Side-chain swaps in a minibinder against UPF0248 protein Metus_1115

The target was UPF0248 protein Metus_1115 from Candidatus Verstraetearchaeota.

Target sequence: MTTIREMLNKIKWSGEGGLGGYGIVIIHRGAPGNRRVIRGEDVKDIAPRALICSEGGEEVVIPYHRVVALIRDGRVIWDRRIKE

Starting binder sequence: HNFALFNFEGKGGSSEEFLKEFLRVAKNASPSEANQLQAFFIVLYIHEGDEKIFREGMKESIKLNPHMRKAFEKIERKKIRKIFEEVLKELESQ

Folding the sequences together gives this model.
Amino acid sequence: MTTIREMLNKIKWSGEGGLGGYGIVIIHRGAPGNRRVIRGEDVKDIAPRALICSEGGEEVVIPYHRVVALIRDGRVIWDRRIKE
Amino acid sequence: HNFALFNFEGKGGSSEEFLKEFLRVAKNASPSEANQLQAFFIVLYIHEGDEKIFREGMKESIKLNPHMRKAFEKIERKKIRKIFEEVLKELESQ
């Protein structure tokens, strides 16, 4: 089973533009559906325990347990609840 | 190459609030935005399981924007694909 961190690192170092074009779905209490999407291009660093993101010039730290899915090209390519 | 920002503006975590914002954004979505938006909607369905909301969102967004129909054609998961095919059949019978 591939962790979300392992998957994100593989994508980042593939040489295909990093995380650009990817949507990272997170739990965000209060948002419609309690979820929102972080753009892959806003990820600064894939740290050991969290994503370090830049949104509106602010650093935002997202622990990996808040990540529920990863989207690319209209496909859900990873989801915490559905193992394949 | 950038993932679209959906700018969902509603309050509260209900599936109904998500549906409202989903339809507002879907109305004018580009082909790329529509692809991303349908995938986000599928994630919500996987986690919340509200099939009635999911069917309503598919049906209404397809009516509003042909790019949404094309986006939903990308569905690969068998159960979710079946829901899409049923929605299309309903739209054709109206």
């Amino acid at each position: 089973m591939t962790t979300i961190r392992e998957m994100l690192n593989k994508i980042k170092w593939s040489g295909e533009g990093g995380l650009g074009g990817y949507g990272i779905v997170i739990i965000h209490r209060g948002a419609p559906g309690n979820r929102r999407v972080i753009r892959g291009e806003d990820v600064k660093d894939i740290a050991p325990r969290a994503l370090i993101c830049s949104e509106g010039g602010e650093e935002v730290v997202i622990p990996y347990h808040r990540v529920v899915a990863l989207i690319r090209d209209g496909r859900v390519i990873w989801d915490r609840r559905i193992k394949e | 190459h950038n993932f679209a920002l959906f700018n969902f503006e509603g309050k509260g975590g209900s599936s109904e609030e998500f549906l409202k914002e989903f339809l507002r954004v879907a109305k004018n979505a580009s082909p790329s935005e529509a692809n991303q938006l349908q995938a986000f909607f599928i994630v919500l369905y996987i986690h919340e399981g509200d099939e009635k909301i999911f069917r309503e969102g598919m049906k209404e967004s397809i009516k509003l924007n042909p790019h949404m129909r094309k986006a939903f054609e990308k569905i690969e998961r068998k159960k979710i694909r079946k829901i899409f095919e049923e929605v299309l059949k309903e739209l054709e019978s109206q």

All structures and binding changes described here were predicted by computation, and none was measured.

1. After Phe8→Val/Phe40→Met, the binder was predicted to bind far more loosely. In the starting design, loop residue Phe8 rested against the target's Pro32, while Phe40 on helix 2 covered target strand residues Val25, Arg35, Arg36 and Val37. The variant could not be placed reliably on the target. Losing flat aromatic surface was a plausible cause, although the cost could not be divided between the swaps.

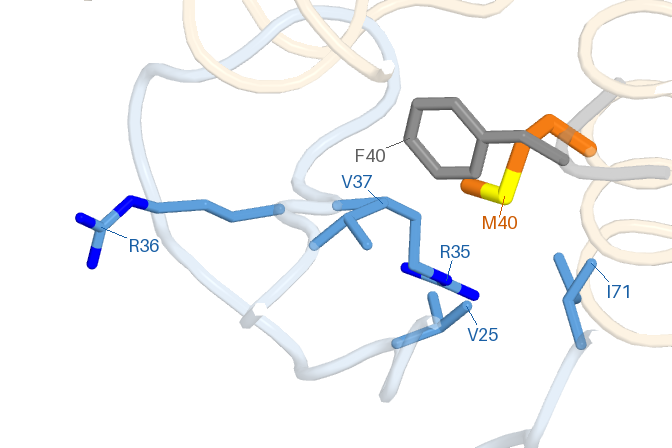
Phe40→Met, with the old side chain in gray, the new one in orange, and target residues Val25, Arg35, Arg36, Val37 and Ile71 in blue. These views use one predicted model apiece and draw its polar contacts as dashes; the text follows the consensus of the predictions, so the two can differ.

2. For Val43→Ala/Arg77→Glu, the computed verdict was strongly destabilizing for binding. Val43 had sat in a hydrophobic patch formed by the target's Val25, Ala69, Ile71 and Val76, and Arg77 had leaned on target Ile82. No dependable binding arrangement emerged. Alanine probably underfilled the patch, and the charge reversal may have added to the damage.

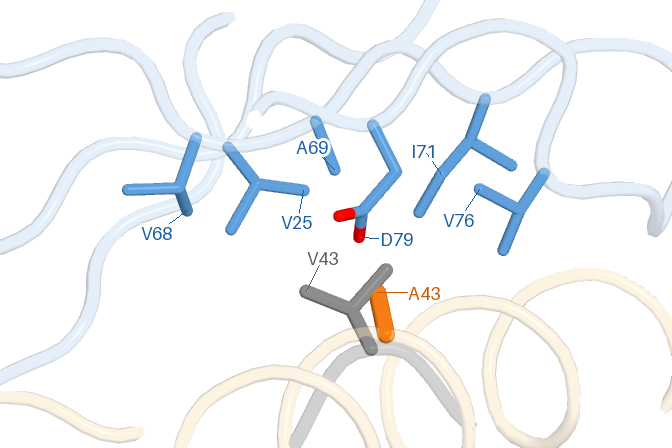
Val43→Ala among target residues Val25, Ala69, Ile71 and Val76.

3. Against the parent sequence, Gln38→Arg/Glu76→Leu was predicted to make a much poorer binder. Gln38 had hydrogen-bonded to the backbone of target Gly74, and Glu76 had formed a salt bridge with target Arg75. The variant's position was too uncertain to read new contacts, but removing an acid and adding a base near that arginine may have been electrostatically unfavorable.

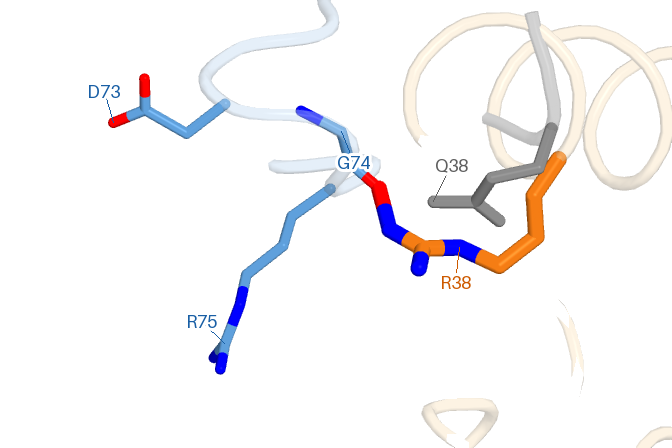
Gln38→Arg beside target Asp73, Gly74 and Arg75.

4. After Val43→Ala/Glu76→Lys, binding was expected to be much weaker. Ala43 only grazed the target's Val25, Ala69 and Val76, and Lys76 put a positive charge beside target Arg75 where a salt bridge had been. The binder's His47 also lost its hydrogen bonds to target Asp79 and Arg81, while gaining one to Arg35. Poor packing and charge repulsion were both reasonable suspects.

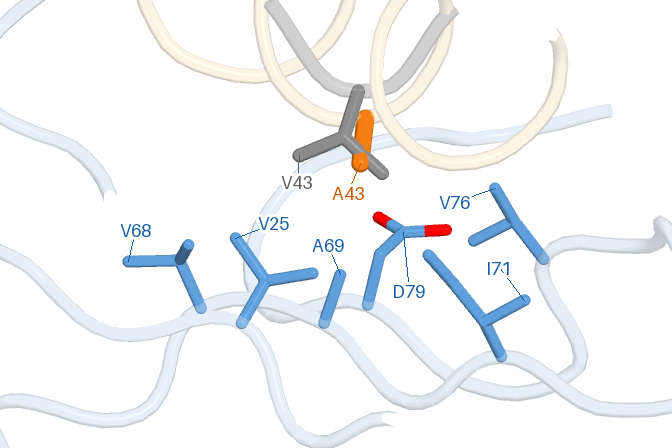
Val43→Ala with target Val25, Val68, Ala69, Ile71, Val76 and Asp79.

5. The call on Phe3→Ile/Glu17→Phe was a large loss in predicted binding. Phe3 had spread across the target's Gly21, Tyr22, Gly23, Val37, Arg39 and Ile71, with its backbone hydrogen-bonded to target Glu41. Ile3 kept only Val37. Phe17 touched target Pro32 just as the glutamate had, so the contacts pointed toward position 3, where a branched side chain seemed a poor substitute for a ring lying over glycine-rich surface.

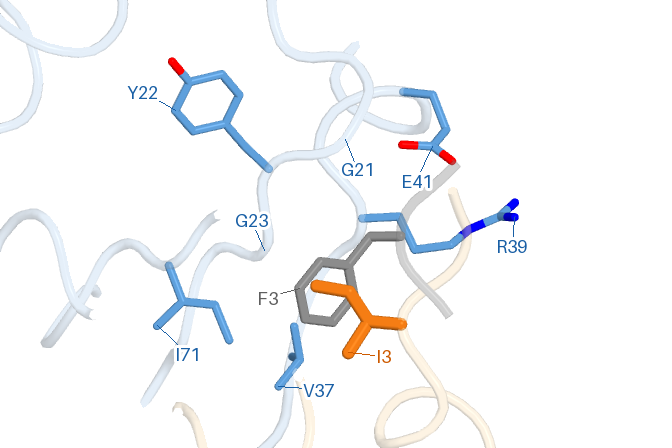
Phe3→Ile with target Gly21, Tyr22, Gly23, Val37, Arg39, Glu41 and Ile71.

6. Compared with the parent sequence, Phe18→Glu/His47→Ile was predicted to bind far worse. Glu18 traded contact with target Pro32 and Gly33 for a salt bridge to target Arg35. Ile47 reached the target's Ile27 and Val68 but lacked the histidine's hydrogen bonds to Asp79 and Arg81. The binder's Phe3 and Leu5 lost contacts too, and the new salt bridge evidently did not make up the difference.

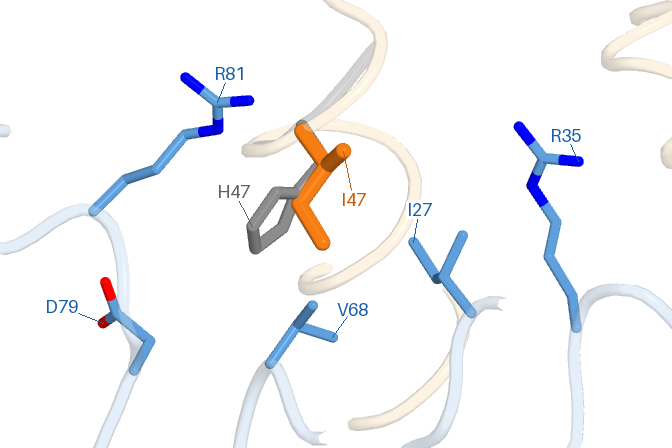
His47→Ile with target Ile27, Arg35, Val68, Asp79 and Arg81.

7. After Gln36→Thr/His47→Glu, the binder was predicted to bind tighter. Gln36 had only brushed target Gly74, and Thr36 made no lasting contact. Glu47 stayed against target Val68 and formed salt bridges with the target's Arg35, Arg80 and Arg81, though it lay near the like-charged Asp79, formerly a hydrogen-bond partner. Glutamate plausibly suited this arginine-rich patch better than histidine, but neither swap was tested alone. Both were carried into the new parent sequence.

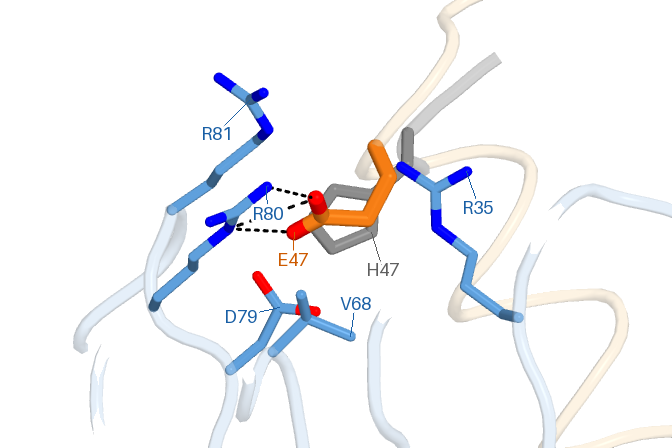
His47→Glu with target Arg35, Val68, Asp79, Arg80 and Arg81.

8. For Phe40→Tyr/Glu47→Gln, the modelled verdict was destabilizing for binding. Tyr40 gained a hydrogen bond to the backbone of target Arg35 but lost touch with Arg36. Gln47 hydrogen-bonded to the target's Arg35 and the Val68 backbone, and the salt bridges disappeared. The missing charge, the added hydroxyl or both could have been responsible.

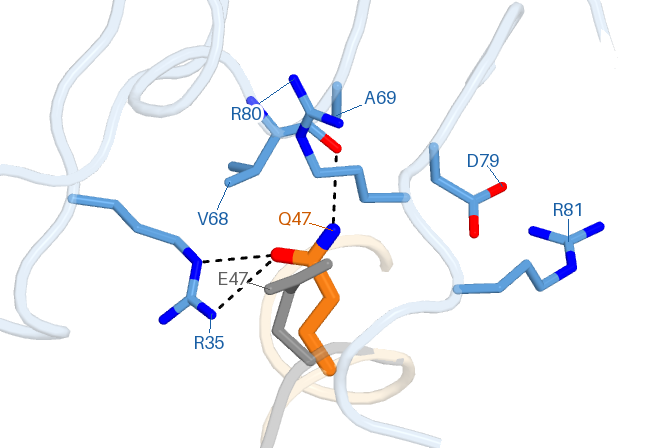
Glu47→Gln near target Arg35, Val68, Arg80 and Arg81.

9. Against the parent sequence, His1→Asp/Asn2→Tyr was expected to leave a much poorer binder. His1 and Asn2 had used their backbones to hydrogen-bond to target Gly21 and Glu41, respectively. The variant gave no trustworthy complex. Because backbone bonds can survive a change of side chain, the old contacts did not explain so large a loss.

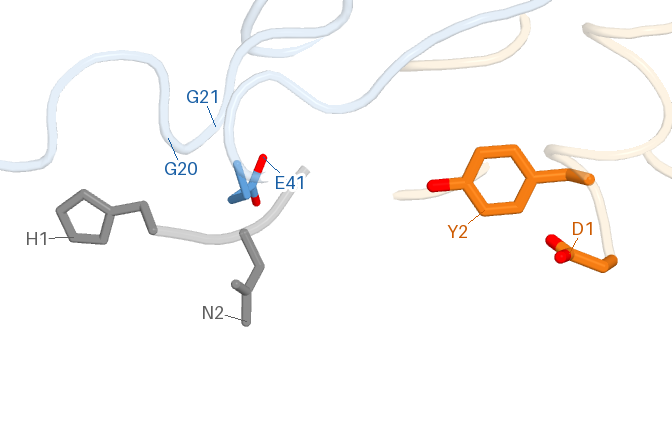
His1→Asp/Asn2→Tyr laid onto the earlier design's pose, near target Gly20, Gly21 and Glu41.

10. After Leu5→Phe/Glu47→Ala, the binder was expected to bind about as before, and the parent sequence was retained. Position 5 moved from target Val37 to Arg39, while Ala47 had no salt bridges and only skimmed target Arg35 and Arg81. Either Phe5 compensated, or the bridges were worth less than they looked, perhaps because pairing charges also means stripping water from them.

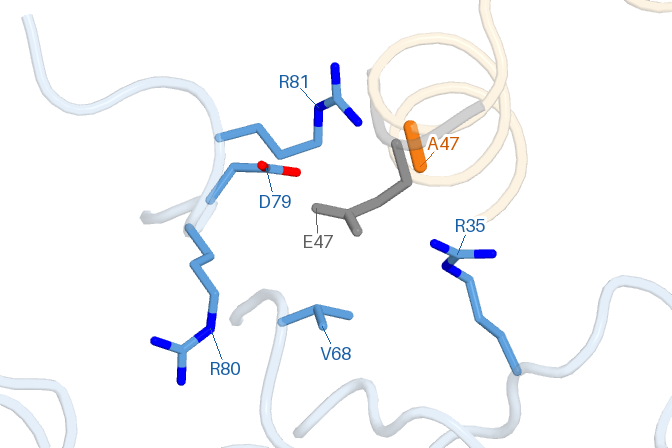
Glu47→Ala with target Arg35, Val68, Asp79, Arg80 and Arg81.

11. Asn35→Ser/Glu48→His was computed to be strongly destabilizing for binding. The binder's Ser35 hydrogen-bonded to the backbone of target Gly74, which the asparagine had hardly reached. His48, however, lost the salt bridge to target Arg35 and made only glancing contact with Gly33. This suggested that the acid at position 48 mattered more than the added hydrogen bond.

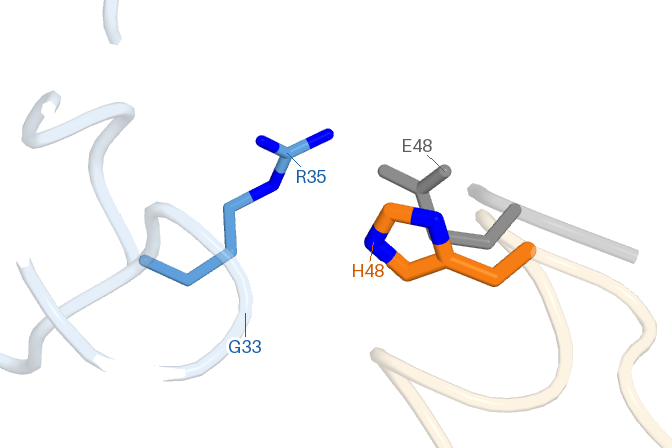
Glu48→His beside target Gly33 and Arg35.

12. Relative to the parent sequence, Leu44→Phe/Arg77→Lys was predicted to give a poorer binder. Leu44 had lain against target Arg35, whereas Phe44 met target Gly33. Lys77 preserved the positive charge but scarcely reached target Ile82, so arginine's longer, broader side chain may have supplied useful packing. The two effects could not be separated.

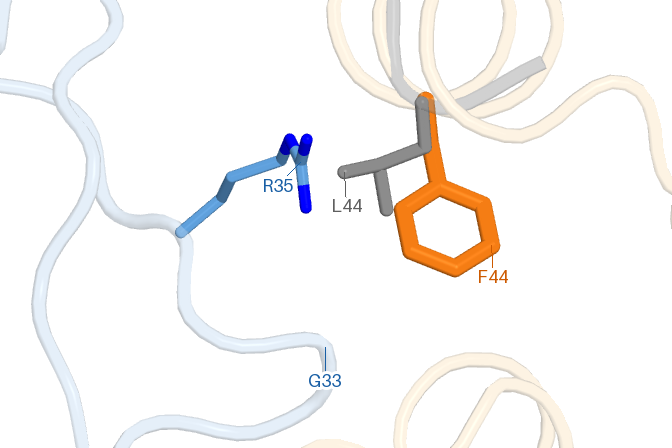
Leu44→Phe next to target Gly33 and Arg35.

13. After Leu5→Phe/Phe18→Trp, the binder was modelled as holding on far more loosely. Phe5 still touched target Val37, and Trp18 still covered target Pro32 and Gly33. Elsewhere, the binder's Lys74 left target Gly74 and Arg75, which hardly explained the drop. Since Leu5→Phe had appeared in a neutral pair in trial 10, tryptophan's bulk was the likelier, though unproven, problem.

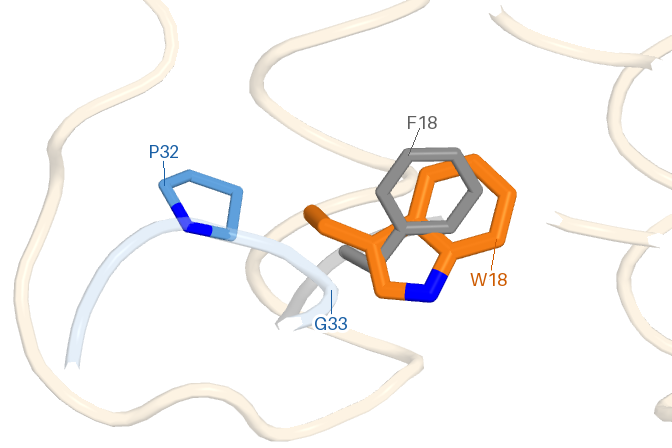
Phe18→Trp beside target Pro32 and Gly33.

14. The verdict on Phe40→Tyr/Ile46→Ser was a steep fall in predicted binding. Tyr40 again bonded to the backbone of target Arg35 and lost Arg36. Ile46 had nestled against the target's Asp79, Arg81 and Ile82, but Ser46 retained only a faint contact with Asp79. A small polar residue probably left that surface uncovered, on top of any cost from the tyrosine.

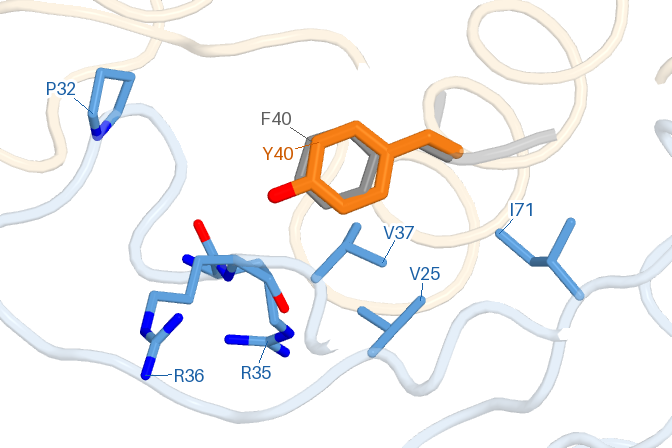
Phe40→Tyr with target Val25, Pro32, Arg35, Arg36, Val37 and Ile71.

15. Against the parent sequence, Leu5→Pro/Phe6→Pro was predicted to make a better binder, and both swaps were kept. Pro5 rested on target Arg39 instead of Val37, and Pro6 lightly touched Val37 where Phe6 had made no steady contact. The binder's Asn2 also settled against target Glu41. With such modest contact changes, one reasonable inference was that the prolines stiffened the loop following Phe3 in a shape suited to binding.

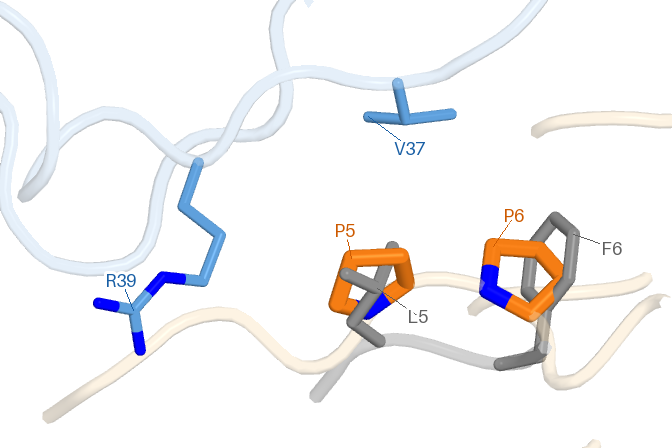
Leu5→Pro/Phe6→Pro alongside target Val37 and Arg39.

16. After Leu44→Arg/Glu47→Trp, predicted binding was far weaker. Arg44 made only marginal contact with target Gly33 and Arg35, where leucine had sat snugly. Trp47 touched the target's Arg35, Val68, Asp79, Arg80 and Arg81 and hydrogen-bonded to Asp79 and Arg81, but could form no salt bridges. Extra bulk and a more positive helix probably fitted poorly against these arginines.

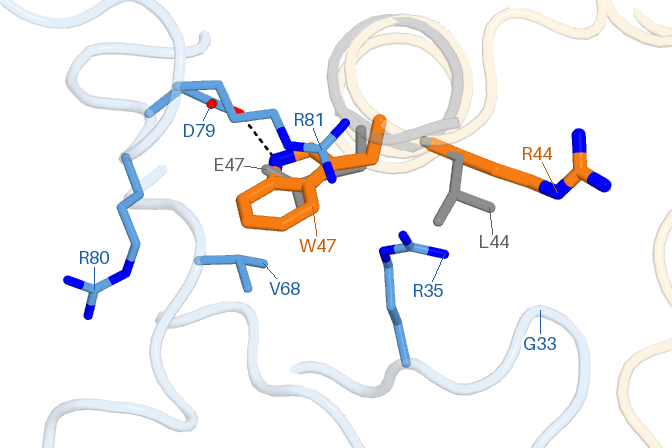
Leu44→Arg/Glu47→Trp with target Gly33, Arg35, Val68, Asp79, Arg80 and Arg81.

17. For Glu17→Asp/Met58→Leu, the computed verdict was stabilizing for binding, and the variant became the parent sequence. Neither old residue had a persistent target contact. Asp17 just brushed target Pro32, and Leu58 on helix 3 stayed out of the interface. Elsewhere, the binder's Phe40 gained contact with target Arg36, Val43 with target Val25, and Gly12 a backbone hydrogen bond with target Gly33, while Leu44 lost its contacts. The benefit may have been indirect, through the way the helices settled.

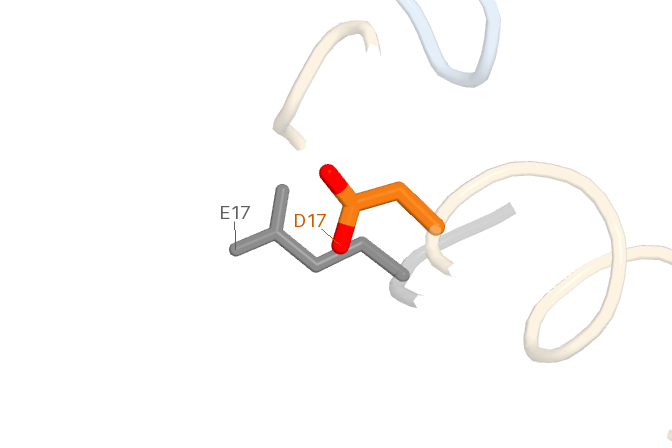
Glu17→Asp, with no target residue close enough to be drawn.

18. Set against the parent sequence, Phe8→Asn/Phe40→Tyr was predicted to be a much poorer binder. Asn8 gave up target Pro32 for hydrogen bonds to the backbone of target Arg35, while Tyr40 left that arginine and bonded to the backbone of target Arg36. The binder shifted, and its His1, Asn2 and Phe3 each lost contact with either Gly21 or Glu41 on the target. The new polar groups may have drawn it out of register.

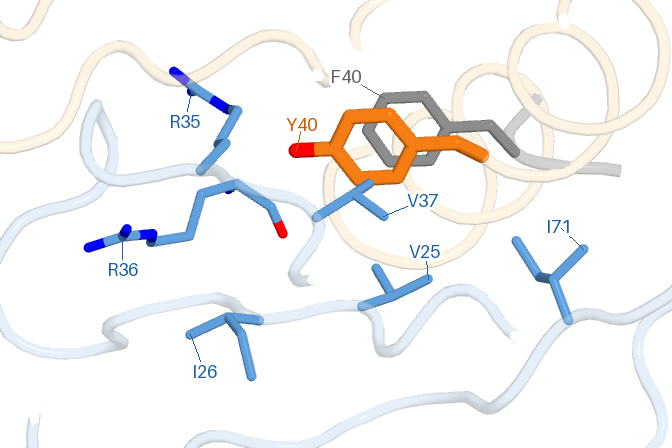
Phe40→Tyr with target Val25, Ile26, Arg35, Arg36, Val37 and Ile71.

19. After Asn2→Asp/Gly12→Asn, the binder was predicted to bind more loosely. Asp2 kept its backbone hydrogen bond to target Glu41 but no longer lay against it, possibly because both were acidic. Asn12 held the backbone bond to target Gly30 and lost the one to Gly33. Glycine's conformational freedom may have let the binder follow this target loop more closely.

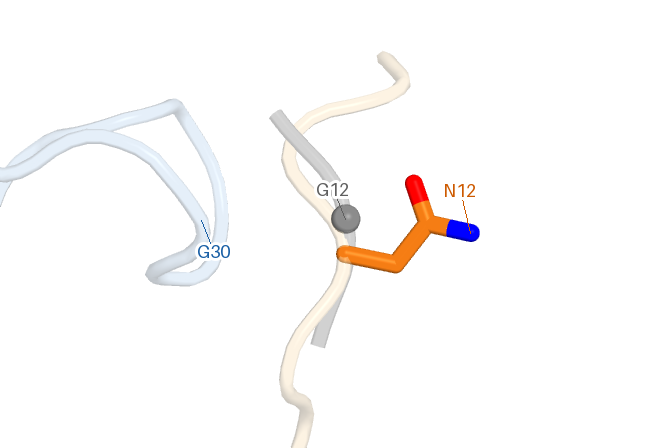
Gly12→Asn beside target Gly30.

The best design overall came from trial 17. It carried Leu5→Pro/Phe6→Pro/Glu17→Asp/Gln36→Thr/His47→Glu/Met58→Leu and was predicted to bind far better than the starting design, with a confidently modelled interface.

Final binder sequence: HNFAPPNFEGKGGSSEDFLKEFLRVAKNASPSEANTLQAFFIVLYIEEGDEKIFREGLKESIKLNPHMRKAFEKIERKKIRKIFEEVLKELESQ

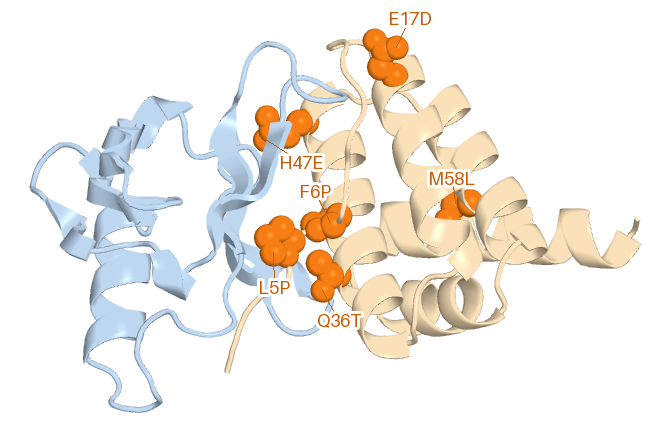
The whole final complex, with the target in pale blue, the binder in pale orange, and side chains that differ from the start as orange spheres.

The predictions favored a binder that covered the target's exposed strands and neighboring loops with nonpolar side chains. That meant phenylalanine at position 3 over target Gly21 to Gly23, phenylalanine at 40 over target Val25 and Arg35 to Val37, and valine at 43 against target Val25, Ala69 and Val76. The binder's Phe8 and Phe18 met target Pro32, and its Ile46 lay against target Asp79. Every trial that replaced one of these lowered predicted binding, although swaps always came in pairs, so individual roles remained inferences.

Around that core, the predictions favored acids facing the target's arginines: Glu48 for Arg35, Glu76 for Arg75, and Glu47 for Arg35, Arg80 and Arg81. The need for Glu47 was uncertain, since a variant with alanine there held level. They also favored prolines at binder positions 5 and 6, the Asp17 and Leu58 pair, and keeping His1, Asn2, Gly12 and Arg77.

The changes to avoid, by these predictions, were shrinking the nonpolar anchors, placing positive charge near the target's arginines, and adding bulk at binder positions 18, 44 or 47. Extra hydrogen bonds were a poor guide as well: Tyr40 gained one in each trial that included it, and every one of those variants was predicted to bind more weakly than its parent.